Student: The target is a DUF5753 domain-containing protein from Actinomycetes, possibly a single domain of it: MGPAGEFHLLVAALRADRADVESYSRVLSETLGDALPPGMVEIDRRRSFADRVAGRTGQPIEVRVSTPHQLLVLTAARSGGVTAEIRQVVRGVVISRREAGVEEWVTVLAEELQALASRDAKAREALSRLLGG

The starting design is an antibody Fv, numbered sequentially along each chain: VH: QVQLVQSGAEVKKPGASVKVSCKASGYNITKSAINWMRQAPGQGLEWMGWIWLLFDEITYADKFQGRVTFTLDTSISTAYMELSRLRSDDTAVYYCARNDDENYDEGDGISIWGQGTLVTVSS VL: DVVMTQSPLSLPVTLGQPASISCRSSQSTKTEYGGDTLHWYLQKPGQSPQLLIYLASNRASGVPDRFSGSGSGTDFTLKISRVEAEDVGVYYCMQLGEDFDTFGQGTKLEIK

Structure prediction before any mutation:
């Protein structure tokens, strides 16, 4: 299977079951977490009083993925879906931002992960497991 | 509040080395690059380089290549700049600086600066 | 490689009058994505630099609206509509490059 076909599979594998922050946070943190540089994926959570008493971590409301040139943000929308945003960065400094569709957001994420895998053996192995599982 | 607090002033002789510390509070220092600048007395700001631990990247300005080393100790949230083979024209105030990671809305430039560390090099 | 040239280098201004500082880059400051990575800083006497304007025209948090930035590509201007005593200091333009950052020489603003 050529690079174009492999990329298509990566995009499909990164697509969550539901277009919500919890599903994407699960794919990124649980499926890829150990292979990604520490701090690359950040998840903000809302903890209710009941969550705090029970020791639960709370409901994810935002996922941020930092790559060398982009910050990819997925935020829970008040309408019940998600807002996807792509920001251009210079060493963490945001220089532009735009709202994107979830499909485009996933595609850009796949491109960035593939680029990371070309330079990092741990990332390459993790993406291989994701495609194999 | 995110703050960068630098080590105190130092006096060095030519040929020695100096290591300036920059401790971040209220923030993990790996998320964005830590920049280093200096300013000689009565002169303008001069960029020395940056370290970005998240992606294991370091860049030194050409002028300082081979004499400067940036390091980070994440366990105490502290960045370091070490300058070796000091000369009298290395006398300057040295600054660390970074962007504000808690504001993800727009670019904010390099907005958080340490208070500066005077390094005096004299015989 | 990029050279940032400020003008004037010394700017005596009467209190309450406007002031204008120019910054020229030897190369375009535009990114692949169209924005200009040009920033303005003020260093008040005895203090660390503080960010005034980011990305050519955006005021940083807490900066009064009498400060404005404009320009694109290689030519940029910082304007102060009415200079106040607290505005005394040295103003720097700075380009945030992909690999390197570059400061202008500085413009010393004084009340005359």
């Amino acid at each position: 299977m050529g690079p174009a076909g492999e990329f298509h599979l990566l995009v499909a594998a990164l697509r969550a079951d539901r277009a919500d922050v919890e599903s994407y946070s699960r794919v990124l943190s649980e499926t890829l977490g150990d292979a990604l540089p520490p701090g690359m994926v950040e998840i903000d959570r809302r903890r209710s009083f009941a969550d705090r008493v029970a020791g639960r971590t709370g409901q994810p409301i935002e996922v941020r993925v930092s790559t060398p040139h982009q910050l990819l943000v997925l935020t829970a929308a008040r309408s019940g879906g998600v807002t996807a945003e792509i920001r251009q960065v210079v060493r963490g400094v945001v220089i532009s931002r735009r709202e994107a569709g979830v499909e485009e957001w996933v595609t850009v994420l796949a491109e960035e992960l593939q680029a990371l895998a070309s330079r990092d053996a741990k990332a390459r192995e993790a993406l291989s497991r994701l495609l194999g599982g | 509040q995110v703050q960068l607090v630098q080590s105190g002033a130092e006096v060095k002789k030519p040929g020695a080395s100096v290591k300036v510390s920059c401790k971040a509070s209220g923030y993990n220092i790996t998320k964005s690059a830590i920049n280093w600048m200096r300013q000689a007395p009565g002169q303008g700001l001069e960029w020395m380089g940056w370290i970005w631990l998240l992606f294991d990247e370091i860049t030194y300005a050409d002028k300082f290549q081979g004499r400067v080393t940036f390091t980070l100790d994440t366990s105490i949230s502290t960045a370091y700049m070490e300058l070796s083979r000091l000369r009298s024209d290395d006398t300057a105030v040295y600054y660390c600086a970074r962007n504000d990671d808690e504001n993800y809305d727009e670019g904010d430039g390099i907005s958080i600066w340490g208070q500066g560390t005077l390094v005096t090099v004299s015989s | 490689d990029v050279v940032m040239t400020q003008s004037p280098l010394s700017l005596p201004v009467t209190l309450g009058q406007p002031a204008s500082i120019s910054c020229r880059s030897s190369q375009s400051t535009k990114t692949e994505y169209g924005g200009d990575t040009l920033h303005w800083y003020l260093q008040k006497p005895g203090q660390s630099p503080q960010l005034l304007i980011y990305l050519a025209s955006n005021r940083a948090s807490g900066v009064p609206d009498r400060f404005s930035g404009s320009g694109s590509g290689t030519d940029f201007t910082l304007k102060i509509s009415r200079v106040e005593a607290e505005d005394v200091g040295v103003y720097y333009c700075m380009q945030l490059g992909e690999d390197f950052d570059t400061f202008g020489q500085g413009t010393k603003l004084e009340i005359k």

How does it sit on the target?

Tutor: All structures and binding effects here are computed predictions, not laboratory measurements. Target R91 lies against heavy-chain A33, W50 and W52 and forms a salt bridge with light-chain D101. Light-chain L96 covers target V90 and V93, while light-chain T31, T37 and L55 surround target I95. Heavy-chain F55 rests on target S66, T67 and P68. This design is our first parent sequence.

Student: What happens with heavy-chain L54Y and N99Q plus light-chain L55I?

Tutor: The design comes out far behind in the prediction. In the parent, heavy-chain L54 touches target P37, G39 and M40, heavy-chain N99 hydrogen-bonds to the backbone of target G92, and light-chain L55 meets target I95. Larger or differently branched side chains may fit poorly, but there is no reliable pose to check.

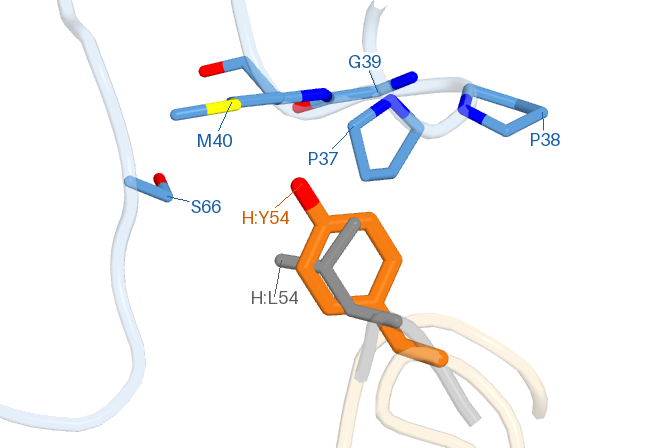
Heavy-chain L54Y near target P37, G39 and M40, with the old side chain gray, the new one orange and target residues blue. Here and below, any dashes link polar atoms that lie close in one sampled model; some don't hold up in repeat predictions, and the text doesn't count them.

Student: And heavy-chain Y104F with light-chain T37S?

Tutor: The pair is predicted to be tolerated, with no real change, so the parent sequence stays. Heavy-chain 104 loses its backbone hydrogen bond to target R97, the smaller serine only grazes target I95, and heavy-chain L54 leaves target M40. These contacts seem dispensable.

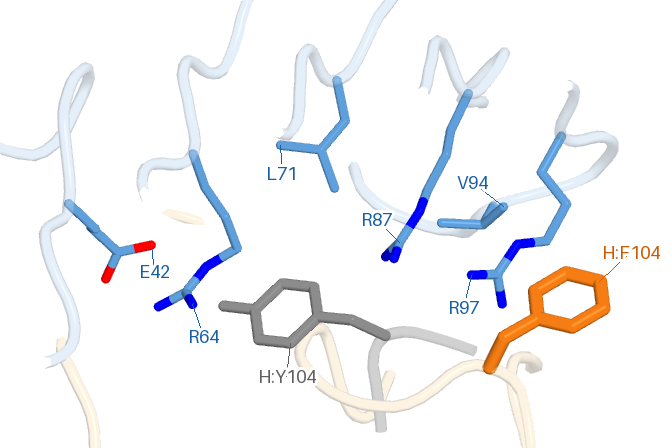
Heavy-chain Y104F near target R64, R87 and R97.

Student: How about heavy-chain G107Y with light-chain L96N?

Tutor: This design is far less likely to bind, by the model, and cannot be placed confidently. The glycine only brushes target V94, whereas the leucine covers target V90 and V93. Polar asparagine probably suits those valines poorly, though the tyrosine may contribute.

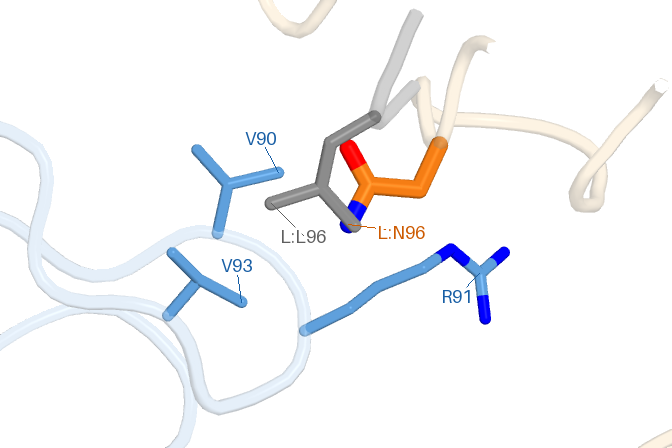
Light-chain L96N beside target V90, R91 and V93.

Student: What about heavy-chain K31E and D105R with light-chain L96I?

Tutor: They are predicted to destabilize the complex greatly, leaving no dependable pose. Heavy-chain K31 pairs with target E42 in the parent, so glutamate there plausibly brings repulsion. The other mutations may disturb a backbone hydrogen bond to target R97 and the packing on target V90 and V93.

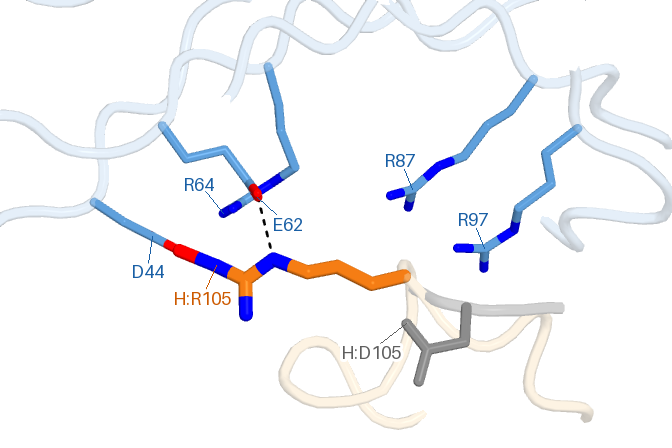
Heavy-chain D105R among target E62, R64, R87 and R97.

Student: Suppose the heavy chain takes D105I and G109P?

Tutor: That is predicted to be very damaging. Heavy-chain D105 makes the backbone hydrogen bond to target R97, and heavy-chain G109 skims target V93. The new contacts are uncertain, but proline restricts the backbone and could distort CDR-H3, the loop carrying both.

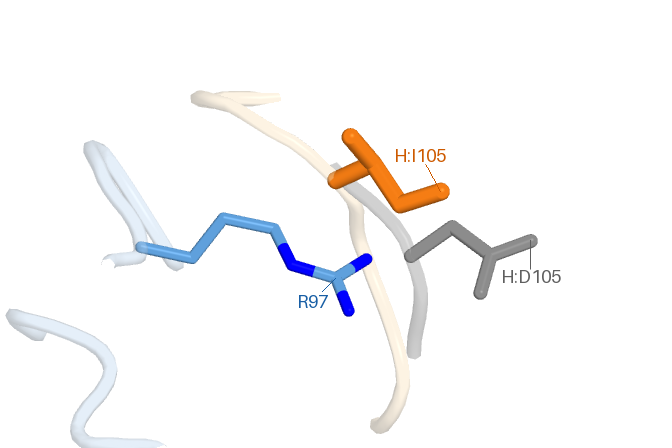
Heavy-chain D105I beside target R97.

Student: How do heavy-chain F55M and light-chain Y33K fare?

Tutor: The design is expected to be a weaker binder. It gives up the aromatic ring on target S66, T67 and P68, and another that packs against and hydrogen-bonds to target Q88. Flexible side chains may replace flat rings poorly, though no trustworthy pose confirms this.

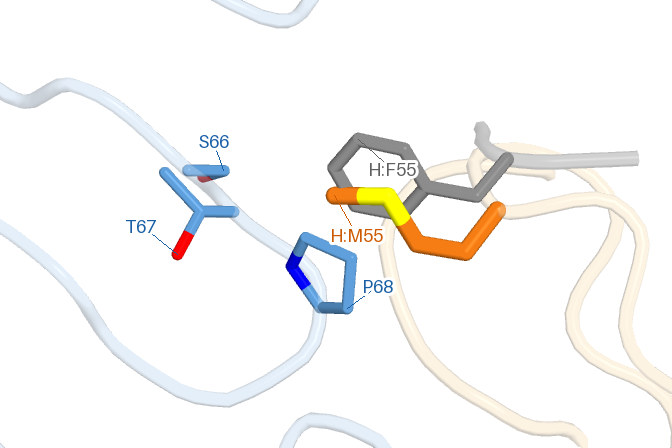
Heavy-chain F55M beside target S66, T67 and P68.

Student: And heavy-chain G109N with light-chain G97Y?

Tutor: They fall far behind in the prediction, with no clear placement. Heavy-chain G109 lies near target V93, and light-chain G97 hydrogen-bonds through its backbone to target R91. Either site may need glycine's small size or flexibility.

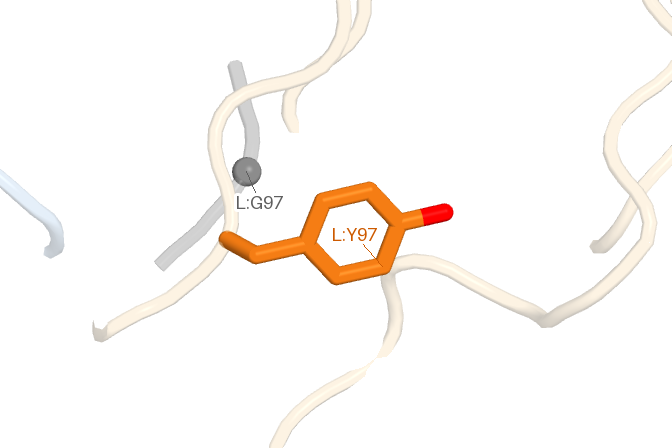
Light-chain G97Y, with no target residue close enough to draw.

Student: What do heavy-chain N28S, Y104R and G107D do?

Tutor: They come out ahead in the prediction, and all three enter the parent sequence. Heavy-chain 104 trades its backbone hydrogen bond to target R97 for salt bridges with target D44 and E62, despite the nearby positive charge of target R64. The other new residues make no steady contact, so charge pairing is a plausible explanation, though it is not isolated.

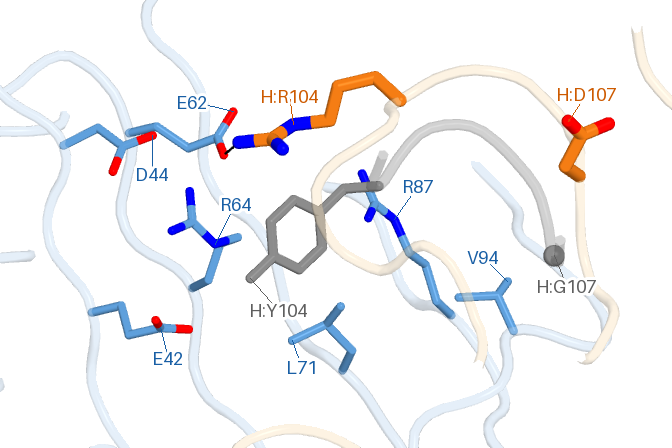
Heavy-chain Y104R and G107D with target D44, E62, R64 and V94.

Student: From that parent, what about heavy-chain S32V and F55L?

Tutor: Binding becomes much less likely, by the model, and the pose is unresolved. The serine sits close to target R91 and G92, where branched valine may crowd. Leucine stays hydrophobic but lacks the flat ring that meets target T67 and P68.

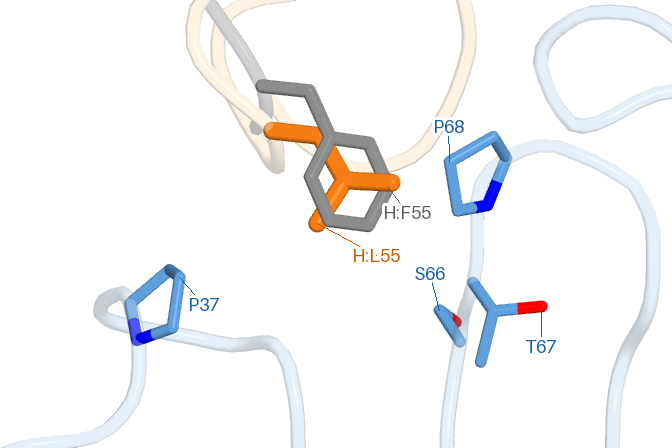
Heavy-chain F55L near target P37, S66, T67 and P68.

Student: And heavy-chain D108I with light-chain Y33F and L96M?

Tutor: A much weaker binder is expected, without a credible pose. The aspartate lies near target V93 and V94, phenylalanine lacks the tyrosine hydroxyl that can bond to target Q88, and methionine reshapes the side chain facing target V90 and V93. Any of these could matter.

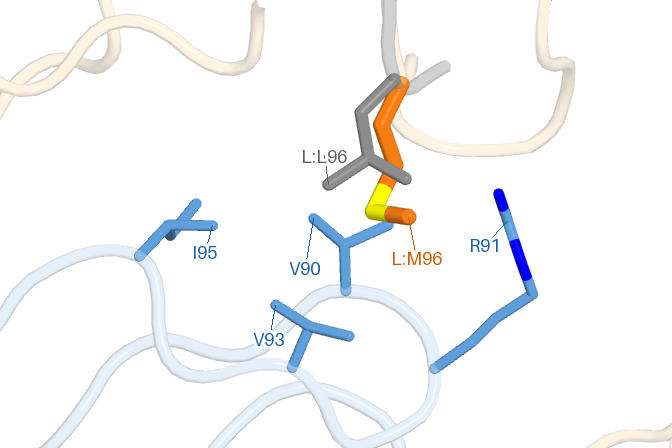
Light-chain L96M near target V90, R91, V93 and I95.

Student: What follows from heavy-chain D107L with light-chain G35I?

Tutor: They are predicted to stabilize the complex, and both join the parent sequence. Neither old residue has a steady contact. Now the leucine lies across target V94, I95 and S96, and the isoleucine meets I95 and S96, probably burying more hydrophobic surface. Heavy-chain R104 also swaps target E62 for E42 and reaches L71, while heavy-chain D105 gains a salt bridge with target R87.

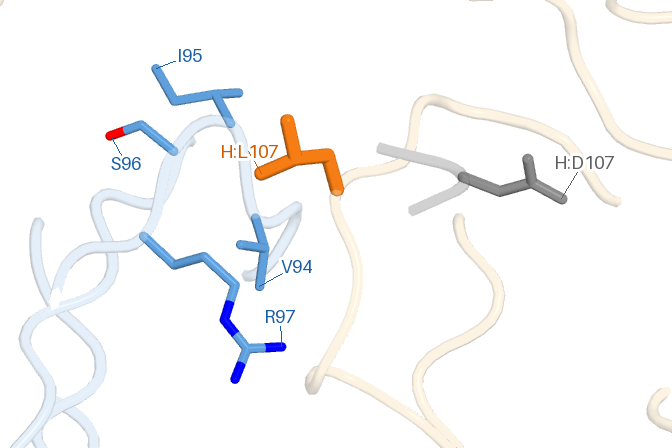
Heavy-chain D107L beside target V94, I95, S96 and R97, with the old binder laid onto the new pose.

Student: How about heavy-chain F55V and D108R?

Tutor: The prediction puts them far behind, with no settled arrangement. Valine may be too short to replace the ring on target T67 and P68. Heavy-chain D108 shares a backbone-to-backbone hydrogen bond with target V94 in this parent, which a long, oppositely charged side chain could disturb indirectly.

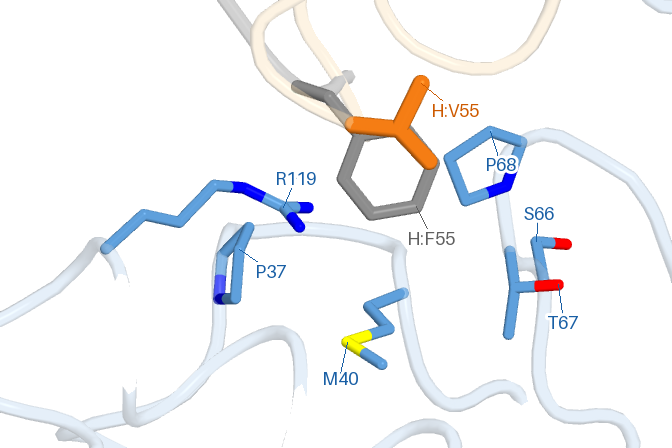
Heavy-chain F55V near target T67, P68 and R119.

Student: And heavy-chain S32Y with light-chain D101A?

Tutor: These are predicted to be severely damaging. Alanine cannot keep the salt bridge to target R91, and tyrosine may be too bulky where serine meets target G92. The new geometry is uncertain, and the two effects cannot be separated.

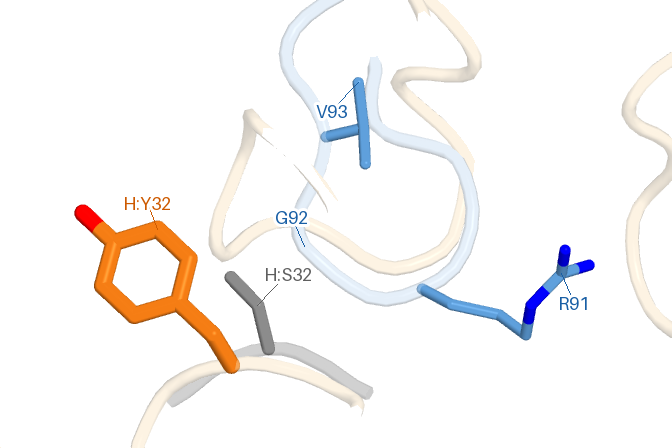
Heavy-chain S32Y near target R91, G92 and V93, with the variant laid onto the earlier design's pose.

Student: What about heavy-chain R104G with light-chain D99I?

Tutor: This design is expected to be a stronger binder and becomes the parent sequence. Glycine keeps the backbone hydrogen bond to target R87 but loses arginine's contacts with target E42, S66, L71 and V94. Heavy-chain N103 now packs against and hydrogen-bonds to target R64, perhaps because the loop can settle differently. Light-chain 99 only grazes target R91 before and after, so the contacts explain the gain incompletely.

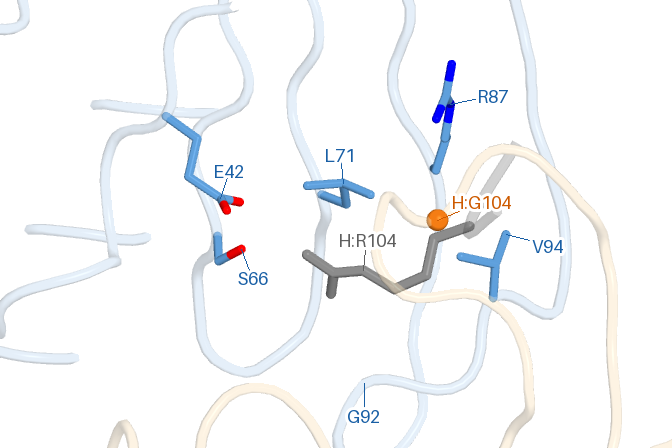
Heavy-chain R104G among target E42, S66, L71 and R87.

Student: And heavy-chain L107P with light-chain T31V and L96N?

Tutor: They are predicted to destabilize the complex greatly, and no reliable pose emerges. Proline replaces the leucine spanning target V94 to R97, valine alters a contact with target I95, and asparagine again puts a polar group by target V90 and V93. Lost hydrophobic packing is a reasonable inference.

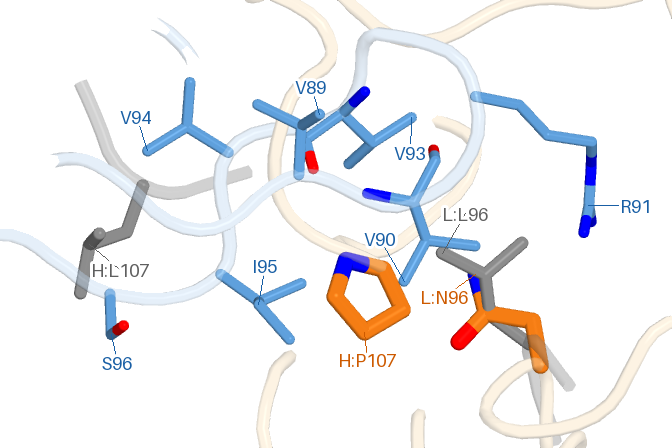
Heavy-chain L107P and light-chain L96N near target V90, V93, V94 and I95, with the variant laid onto the earlier design's pose.

Student: Which design is best overall?

Tutor: The one carrying heavy-chain N28S, Y104G and G107L and light-chain G35I and D99I relative to the start. It comes out far ahead of the start in the prediction, with a confidently modelled interface: VH: QVQLVQSGAEVKKPGASVKVSCKASGYSITKSAINWMRQAPGQGLEWMGWIWLLFDEITYADKFQGRVTFTLDTSISTAYMELSRLRSDDTAVYYCARNDDENGDELDGISIWGQGTLVTVSS VL: DVVMTQSPLSLPVTLGQPASISCRSSQSTKTEYGIDTLHWYLQKPGQSPQLLIYLASNRASGVPDRFSGSGSGTDFTLKISRVEAEDVGVYYCMQLGEIFDTFGQGTKLEIK

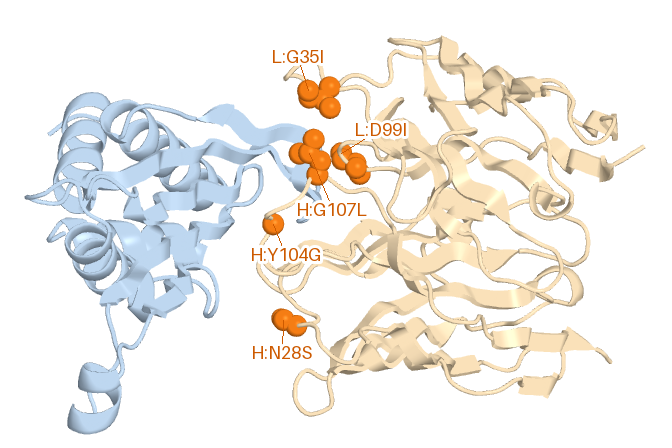
The whole final complex, with the target pale blue, the binder pale orange and side chains that differ from the start as orange spheres.

Student: So what does this target want from a binder?

Tutor: The predictions favor enclosing target R91 with aromatic heavy-chain W50 and W52, acidic light-chain D101, and backbone hydrogen bonds from heavy-chain A33 and light-chain G97 and E98. They favor aliphatic side chains along target V90 and V93 to S96, supplied by light-chain L96 and I35 and heavy-chain L107. A ring at heavy-chain 55 suits target T67 and P68, while heavy-chain K31 and D105 complement the charges of target E42 and R87. Heavy-chain 104 accepts varied residues, including glycine.

The predictions argue against removing those charge pairs, replacing heavy-chain F55 or D108 or light-chain L96, and enlarging heavy-chain S32 or G109 or light-chain G97. Because every design changes several residues together, each single-position preference remains an inference.